# Reshaping a minibinder for an HD domain-containing protein

A phenylalanine on one of the target's helices offers a binder a broad, oily ring to lean against. Around it lie aliphatic side chains, tyrosines and several charged residues. The target is an HD domain-containing protein, and the binder is a 63-residue helical miniprotein.

Target sequence: MNIDIANVLATMINYEQGCPHRVNHFLKVHSFARIIGEAEGLNSSEQYILEVAAAMHDCGIRASLLKHGYYNGKMQEEEGPAVAEKMMLELGMEEAIRDRVNFLIGHHHTYTNIDGSDYRILVEADFLVNIYEDELSADAIESVKEKYFITKKGREILTSLYQMPNEAGI

Starting binder: MSPRQRAALKELKAFAFFPLIDAVEYLKKKYGFEAKDLIEILEQDKDRPEEEVEEAIEALREL

All structures and outcomes here come from computation, with none measured in the lab.

In the starting model, a binder loop carrying Phe17, Phe18 and Pro19 lies against the target's Tyr111, Phe127, Leu136 and their neighbors. The binder's helix 1 contributes Glu11 and Phe15, and helix 2 presents Asp22, Tyr26 and Lys30. Residues numbered 70 or higher always belong to the target, and the others discussed belong to the binder. Each round makes its replacements in the running best.

## Round 1: F17L and F18V

Q: What happens when both loop phenylalanines become smaller, aliphatic residues?

A: Predicted binding is reduced, and the starting design stays. Phe17 rests on the target's Phe127, Asn130, Asp134 and Leu136, while Phe18 meets Phe127, Leu136, Val144 and Tyr148. The variant cannot be placed reliably, perhaps because it covers too little of this largely hydrophobic patch.

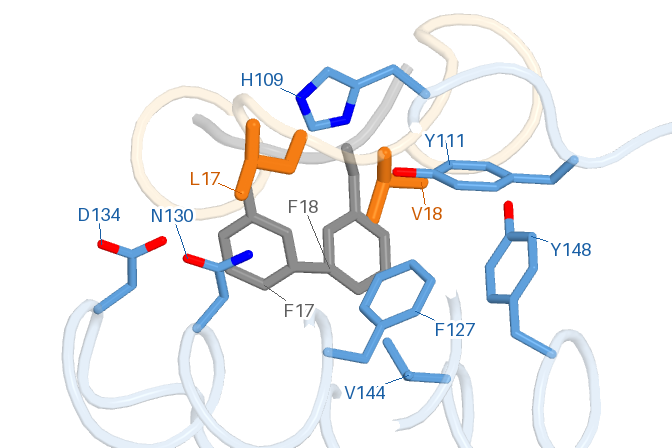
F17L and F18V near Phe127, Val144 and Tyr148, with old side chains in gray, new ones in orange and target residues in blue. Dashes in these pictures mark polar contacts in a single prediction; the discussion ignores those that don't recur across predictions.

## Round 2: D22N and K30T

Q: How does helix 2 fare with two charges swapped for neutral, polar groups?

A: The calculation disfavors the pair, so it is dropped. Asp22 forms a salt bridge with the target's Lys147 and a hydrogen bond to Tyr148, and Lys30 pairs with Asp139. The variant's position is uncertain, but neither new residue can form a salt bridge, a plausible reason for the decline.

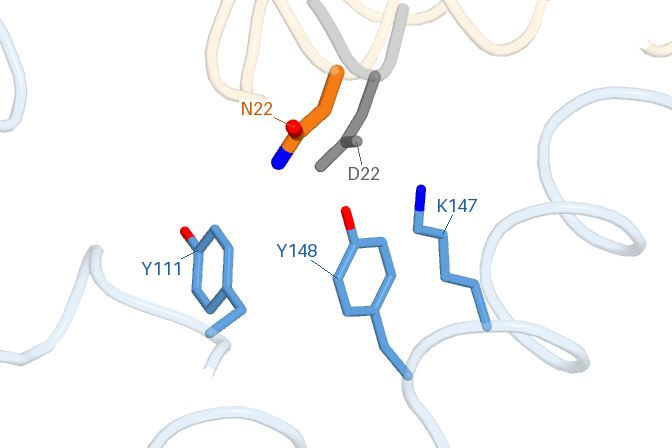
D22N, overlaid on the earlier pose, with the target's Tyr111, Lys147 and Tyr148.

## Round 3: F15M and P19D

Q: What about methionine in helix 1 and aspartate in the loop?

A: This is a better predicted binder and becomes the running best. Phe15 touches the target's Ala140, whereas Met15 has no consistent partner. Position 19 trades proline's packing against Tyr111 for a backbone hydrogen bond to Tyr148, and the binder's Pro49 loses touch with Tyr70. Replacing proline frees the backbone and gives it an NH group, which may help, although the two replacements cannot be separated here.

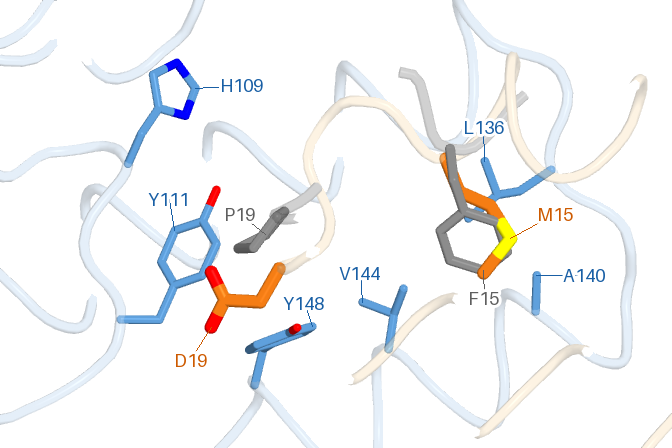
P19D and F15M with the target's Tyr111, Ala140 and Tyr148.

## Round 4: F18V

Q: What does valine at loop position 18 do on its own?

A: Predicted binding improves, and Val18 is carried forward. Phe18 at this stage contacts the target's Leu136, Val144 and Tyr148. Valine keeps only Tyr148, while the binder's Met15 now reaches Ala140, so the smaller side chain may let its neighbors settle. This casts suspicion on F17L in round 1, though the background differs.

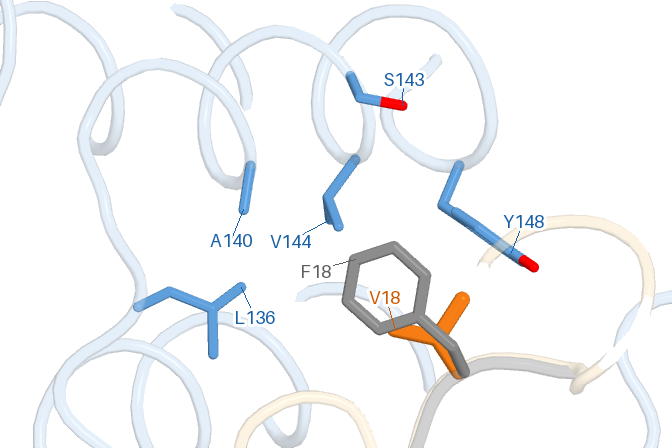
F18V beside the target's Leu136, Val144 and Tyr148.

## Round 5: V18F and D22Y

Q: How do aromatic rings at positions 18 and 22 compare?

A: By the model, this variant is far less likely to bind, and it is set aside. Both Val18 and Asp22 engage the target's Tyr148, and Asp22 also pairs with Lys147. No dependable structure emerges with the rings. V18F undoes round 4, and the size of the drop suggests that a bulky, neutral residue at 22 adds its own cost.

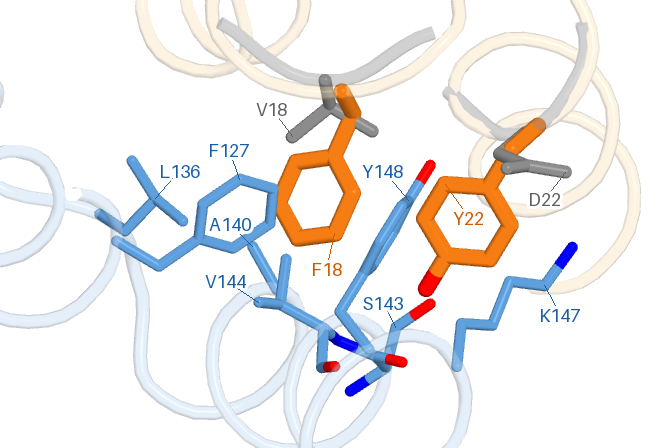
D22Y and V18F, overlaid on the earlier pose, near the target's Val144, Lys147 and Tyr148.

## Round 6: K30M

Q: What follows when Lys30 in helix 2 becomes methionine?

A: The design is predicted to bind much more weakly, so lysine stays. Methionine is similarly long and flexible and still lies against the target's Asp139, but the salt bridge is gone. That points to the positive charge as the useful feature.

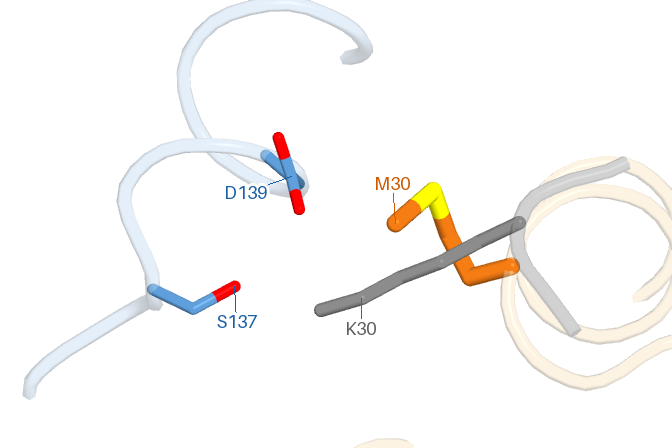
K30M next to the target's Ser137 and Asp139.

## Round 7: A14S

Q: What is the effect of adding a hydroxyl to Ala14 in helix 1?

A: Predicted binding is essentially unchanged, and the running best keeps alanine. Either residue only grazes the target's Asp134 and Leu136, and the hydroxyl appears to find no useful partner.

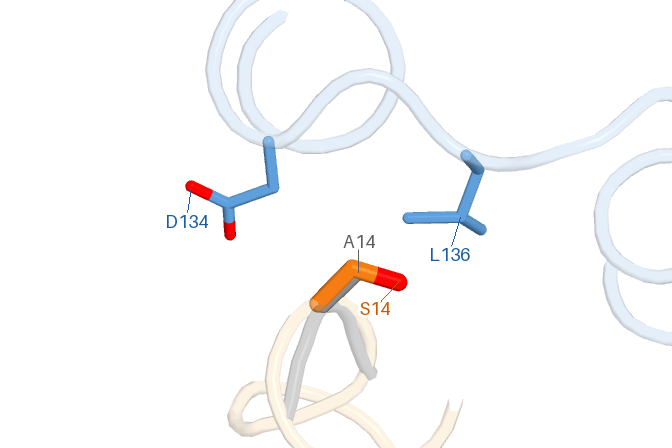
A14S with the target's Asp134 and Leu136.

## Round 8: F17H and P49S

Q: How do the loops respond to histidine at 17 and serine at 49?

A: The pair is strongly disfavored by the calculation and is discarded. Phe17 now nestles among the target's Phe127, Asn130, Ile131 and Leu136, with a backbone hydrogen bond to Tyr111, while Pro49 just brushes Asn72. The variant has no trustworthy placement. Histidine's smaller, more polar ring may suit this patch poorly, though losing the proline could matter too.

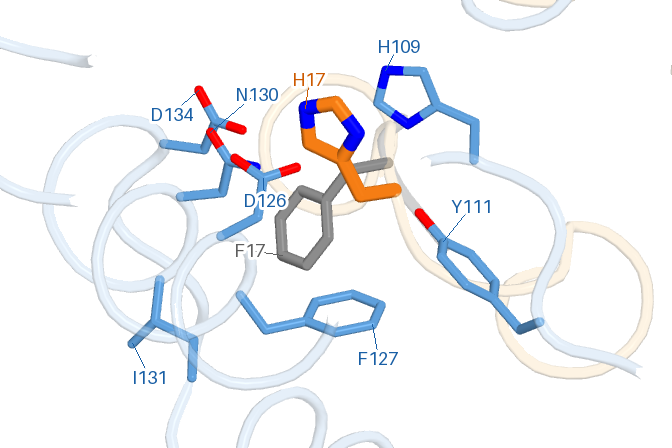
F17H among the target's Phe127, Asn130 and Ile131.

## Round 9: F17W and E50P

Q: And tryptophan at 17, together with proline in helix 4?

A: The result is a far better predicted binder, and both replacements enter the running best. Trp17 retains the phenylalanine's contacts, extends to the target's Val144 and gains a hydrogen bond to Asp134. An indole offers both a wider hydrophobic face and an NH donor, a good match for an oily patch bordered by a carboxylate. Position 50 has no lasting target contact before or after, so Trp17 is the likelier cause, though it is not tested alone.

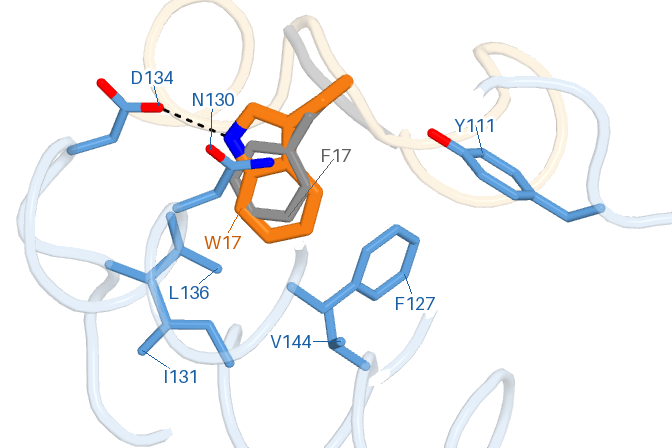
F17W with the target's Phe127, Asp134, Leu136 and Val144.

## Round 10: E11K and Y26F

Q: What comes of reversing a charge in helix 1 and removing a hydroxyl in helix 2?

A: Predicted binding falls sharply, and neither change is kept. Glu11 and Tyr26 both hydrogen-bond to the target's Ser137. Tyr26 also bonds to the backbone of Ala140 and lies across Asp139, Ala140 and Ser143. The model cannot settle the variant on the target, possibly because these polar links are disrupted.

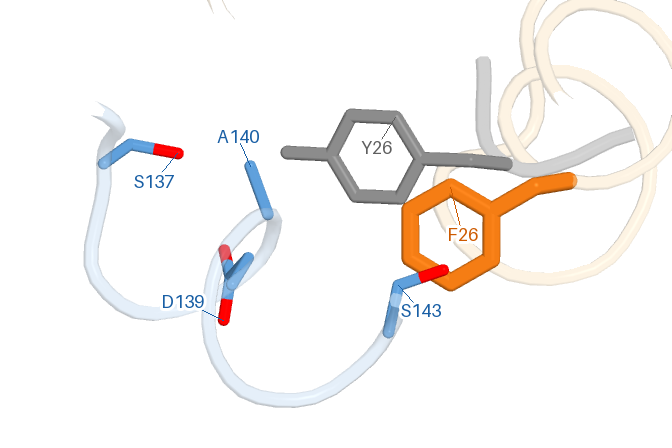
Y26F, overlaid on the earlier pose, by the target's Ser137, Ala140 and Ser143.

## Round 11: D19L

Q: How does leucine do at loop position 19?

A: It makes a much poorer predicted binder, so Asp19 remains. Aspartate sits against the target's Tyr111 and makes a backbone hydrogen bond to Tyr148, while the leucine variant's position is unresolved. Leucine has the same backbone groups, so the side chain seems to matter, perhaps by shaping the loop.

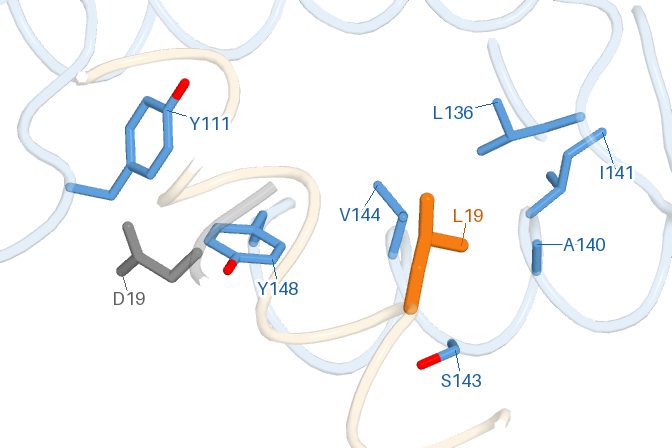
D19L, overlaid on the earlier pose, near the target's Tyr111, Val144 and Tyr148.

## Round 12: D22E and Y26L

Q: What if helix 2 carries a longer acid at 22 and leucine at 26?

A: The calculation heavily disfavors this, and the running best stands. Asp22 engages the target's Lys147 and Tyr148, and Tyr26 bonds to Ser137 and Ala140. With no reliable structure for the variant, the cause is a guess: glutamate may put its charge too far out, and leucine lacks both ring and hydroxyl.

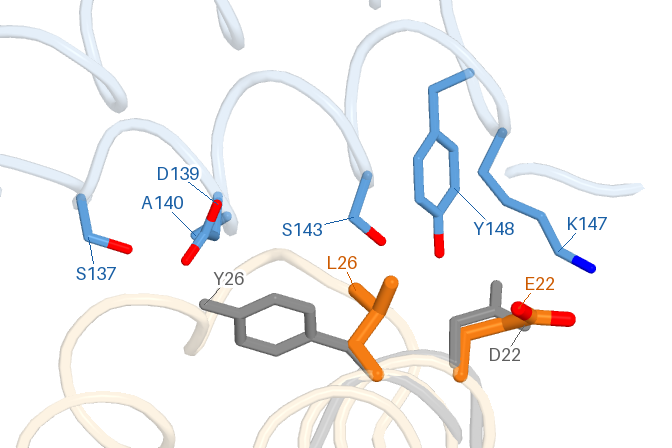
Y26L and D22E, overlaid on the earlier pose, with the target's Ser137, Ala140, Lys147 and Tyr148.

## Round 13: A14K and W17I

Q: Where do lysine in helix 1 and isoleucine in the loop lead?

A: They lead to much weaker predicted binding and are not retained. The binder shifts on the target. Ile17 keeps the backbone bond to Tyr111 and still touches Phe127 and Asn130, but loses Ile131, Leu136, Val144 and the hydrogen bond to Asp134. Lys14, much like alanine, only skims Asp134, Glu135 and Leu136, so the reduced coverage at 17 is the more plausible explanation.

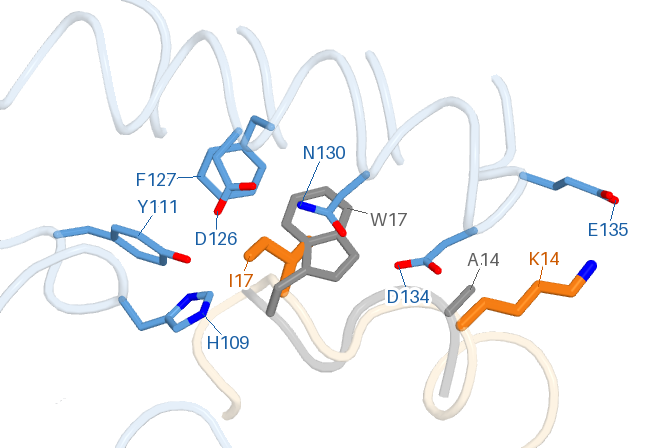
W17I and A14K near the target's Phe127, Asn130, Asp134 and Glu135.

## Round 14: E25V and Y26M

Q: How do adjacent valine and methionine residues perform in helix 2?

A: The model rates this design far less likely to bind, and it is dropped. Glu25 has only a glancing contact with the target's Lys147, whereas Tyr26 is well seated over Ala140. The new contacts are uncertain, but methionine cannot reproduce tyrosine's hydrogen bonds, and branched valine may also unsettle the helix.

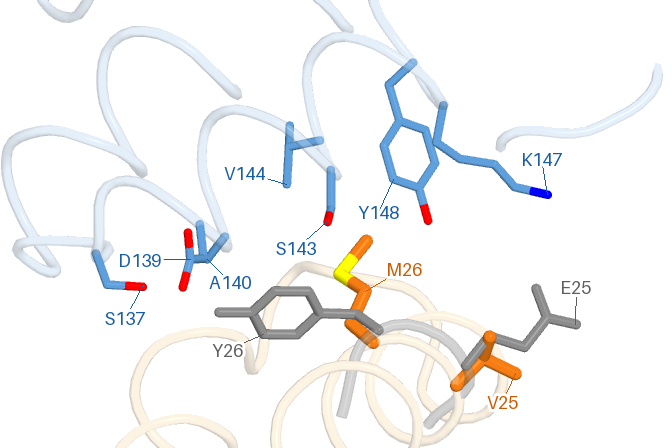
Y26M and E25V with the target's Ser137, Ala140 and Lys147.

## Round 15: E11K and Y26S

Q: What happens when lysine at 11 is paired with serine at 26?

A: Predicted binding is greatly reduced, so Glu11 and Tyr26 stay. No clear binding arrangement is found. Serine has a hydroxyl but is probably too short to reach the target's Ser137 and Ala140 as tyrosine does. E11K is shared with round 10 and could contribute to both losses.

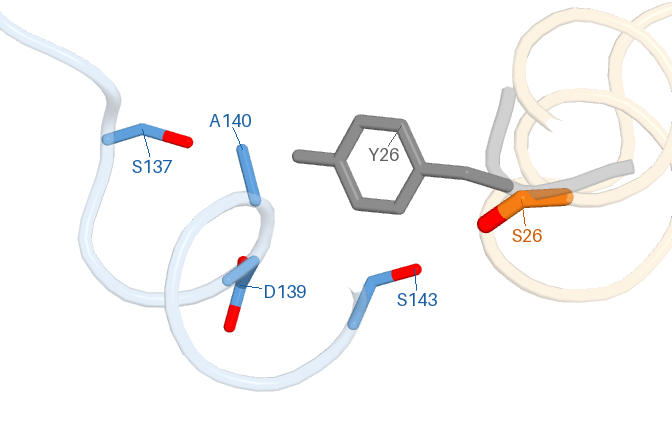
Y26S, overlaid on the earlier pose, beside the target's Ser137, Asp139 and Ala140.

## Round 16: D22V

Q: What does replacing only Asp22 with valine do?

A: The variant is predicted to bind far more weakly and is left behind. Its placement is doubtful, and valine's side chain can supply neither the salt bridge to the target's Lys147 nor the hydrogen bond to Tyr148. As a lone replacement, this is the most direct evidence for the aspartate's value.

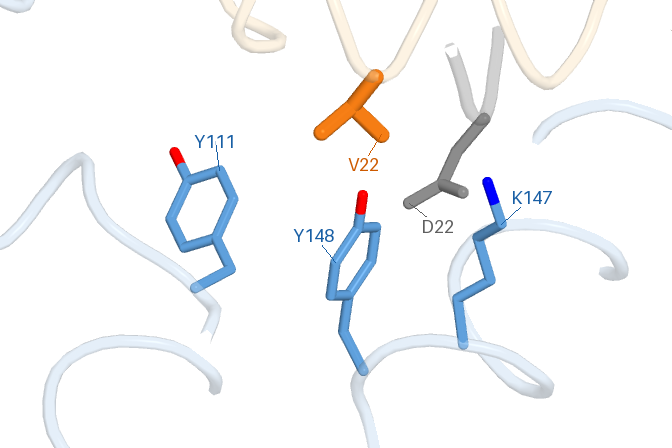
D22V near the target's Tyr111, Lys147 and Tyr148.

## Round 17: V18L and D22W

Q: How does the design take leucine at 18 and tryptophan at 22?

A: It becomes a far poorer predicted binder, leaving the running best unchanged. Position 18 moves from the target's Tyr148 to Phe127. Trp22 lies against Ser143, Val144 and Tyr148 without aspartate's salt bridge or hydrogen bond. Elsewhere, the binder's Ala14 gains Asp134, but Met15 loses Ala140, Trp17 loses Val144 and Asp19 loses Tyr111. The extra bulk seems to disturb the fit broadly.

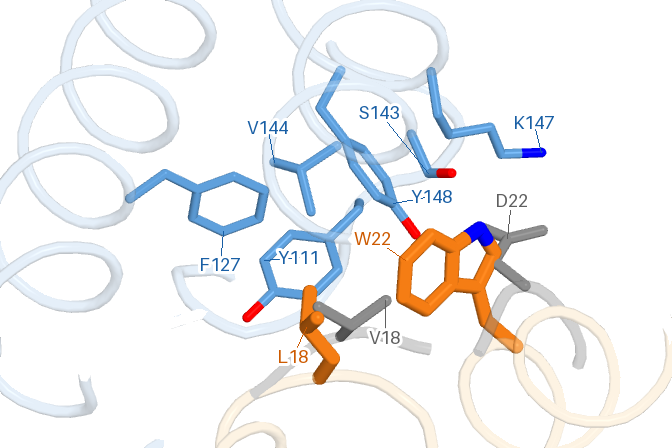
D22W and V18L with the target's Phe127, Val144, Lys147 and Tyr148.

## Round 18: K13W and W17L

Q: What results from tryptophan at 13 in helix 1 and leucine at 17?

A: Predicted binding drops steeply, and the pair is rejected. Lys13 has no regular contact with the target, while Trp17 spans the patch from Phe127 to Val144. The variant cannot be positioned with confidence. Leucine probably underfills this space, as isoleucine appears to in round 13.

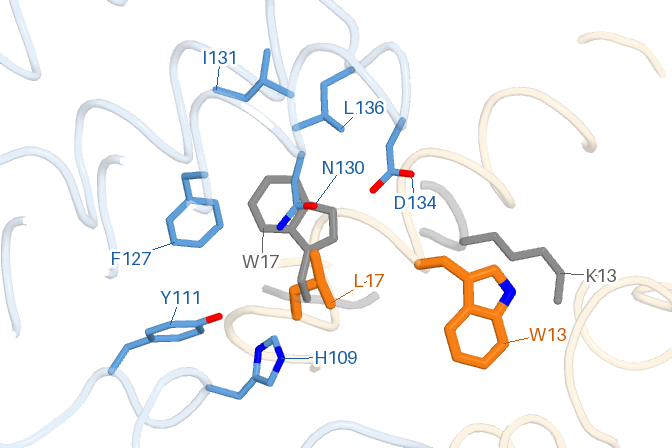
W17L and K13W with the target's Phe127, Ile131, Asp134 and Leu136.

## Round 19: D19P and K30R

Q: What about restoring proline at 19 and putting arginine at 30?

A: The calculation strongly disfavors the combination, so it is not adopted. Arg30 preserves lysine's packing and salt bridge with the target's Asp139. Pro19 touches Tyr111 and Tyr148 but lacks the backbone hydrogen bond to Tyr148, and the binder's Val18 loses that tyrosine too. Proline is the likelier culprit, in keeping with round 3, though arginine is not cleared.

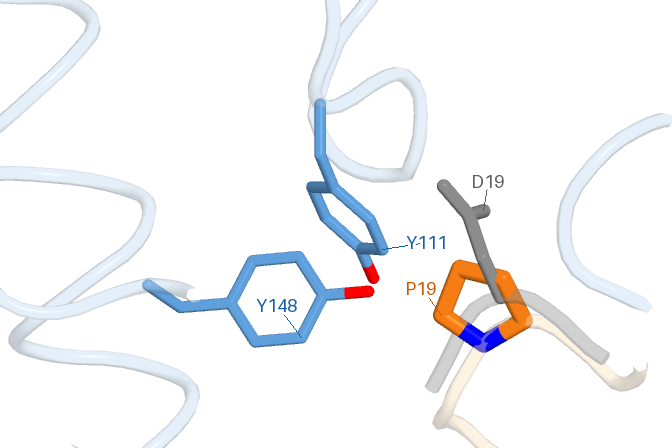
D19P beside the target's Tyr111 and Tyr148.

## The final design: F15M, F17W, F18V, P19D and E50P

The overall best is the design from round 9, which is predicted to bind far more tightly than the start and has a confidently modelled interface.

Final binder: MSPRQRAALKELKAMAWVDLIDAVEYLKKKYGFEAKDLIEILEQDKDRPPEEVEEAIEALREL

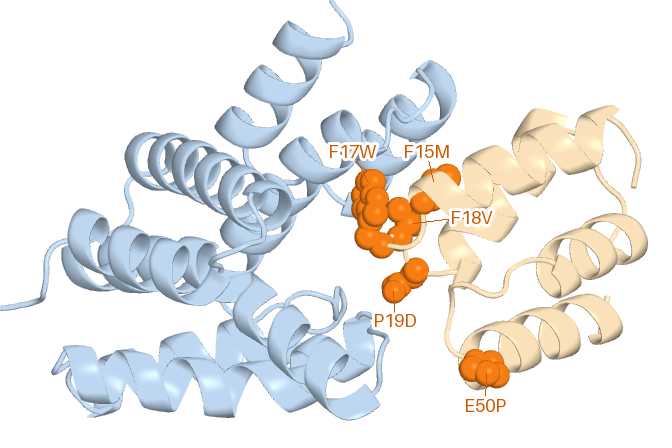
The whole final complex, with the target in pale blue, the binder in pale orange and the side chains that differ from the start as orange spheres.

## What this target wants

In the binder's loop, the predictions favor tryptophan at 17, covering the target's Phe127, Asn130, Ile131, Leu136 and Val144 while hydrogen-bonding to Asp134. Next to it, they prefer compact valine to phenylalanine at 18, and aspartate at 19, where the backbone bonds to Tyr148.

Along helix 2, they favor complementary polar groups: a short acid at 22 for the target's Lys147 and Tyr148, tyrosine at 26 for Ser137 and Ala140, and positively charged lysine at 30 for Asp139. In helix 1, Glu11 also bonds to Ser137, Met15 rests on Leu136 and Ala140, and position 14 accepts alanine or serine. The preferences at 11, 15, 17 and 26 are less certain because they come only from paired replacements.

The calculations argue against smaller side chains at 17, leucine or proline at 19, and giving up the tyrosine at 26. They also argue against trading the charges at 22 and 30 for hydrophobic residues, even ones that still touch the target.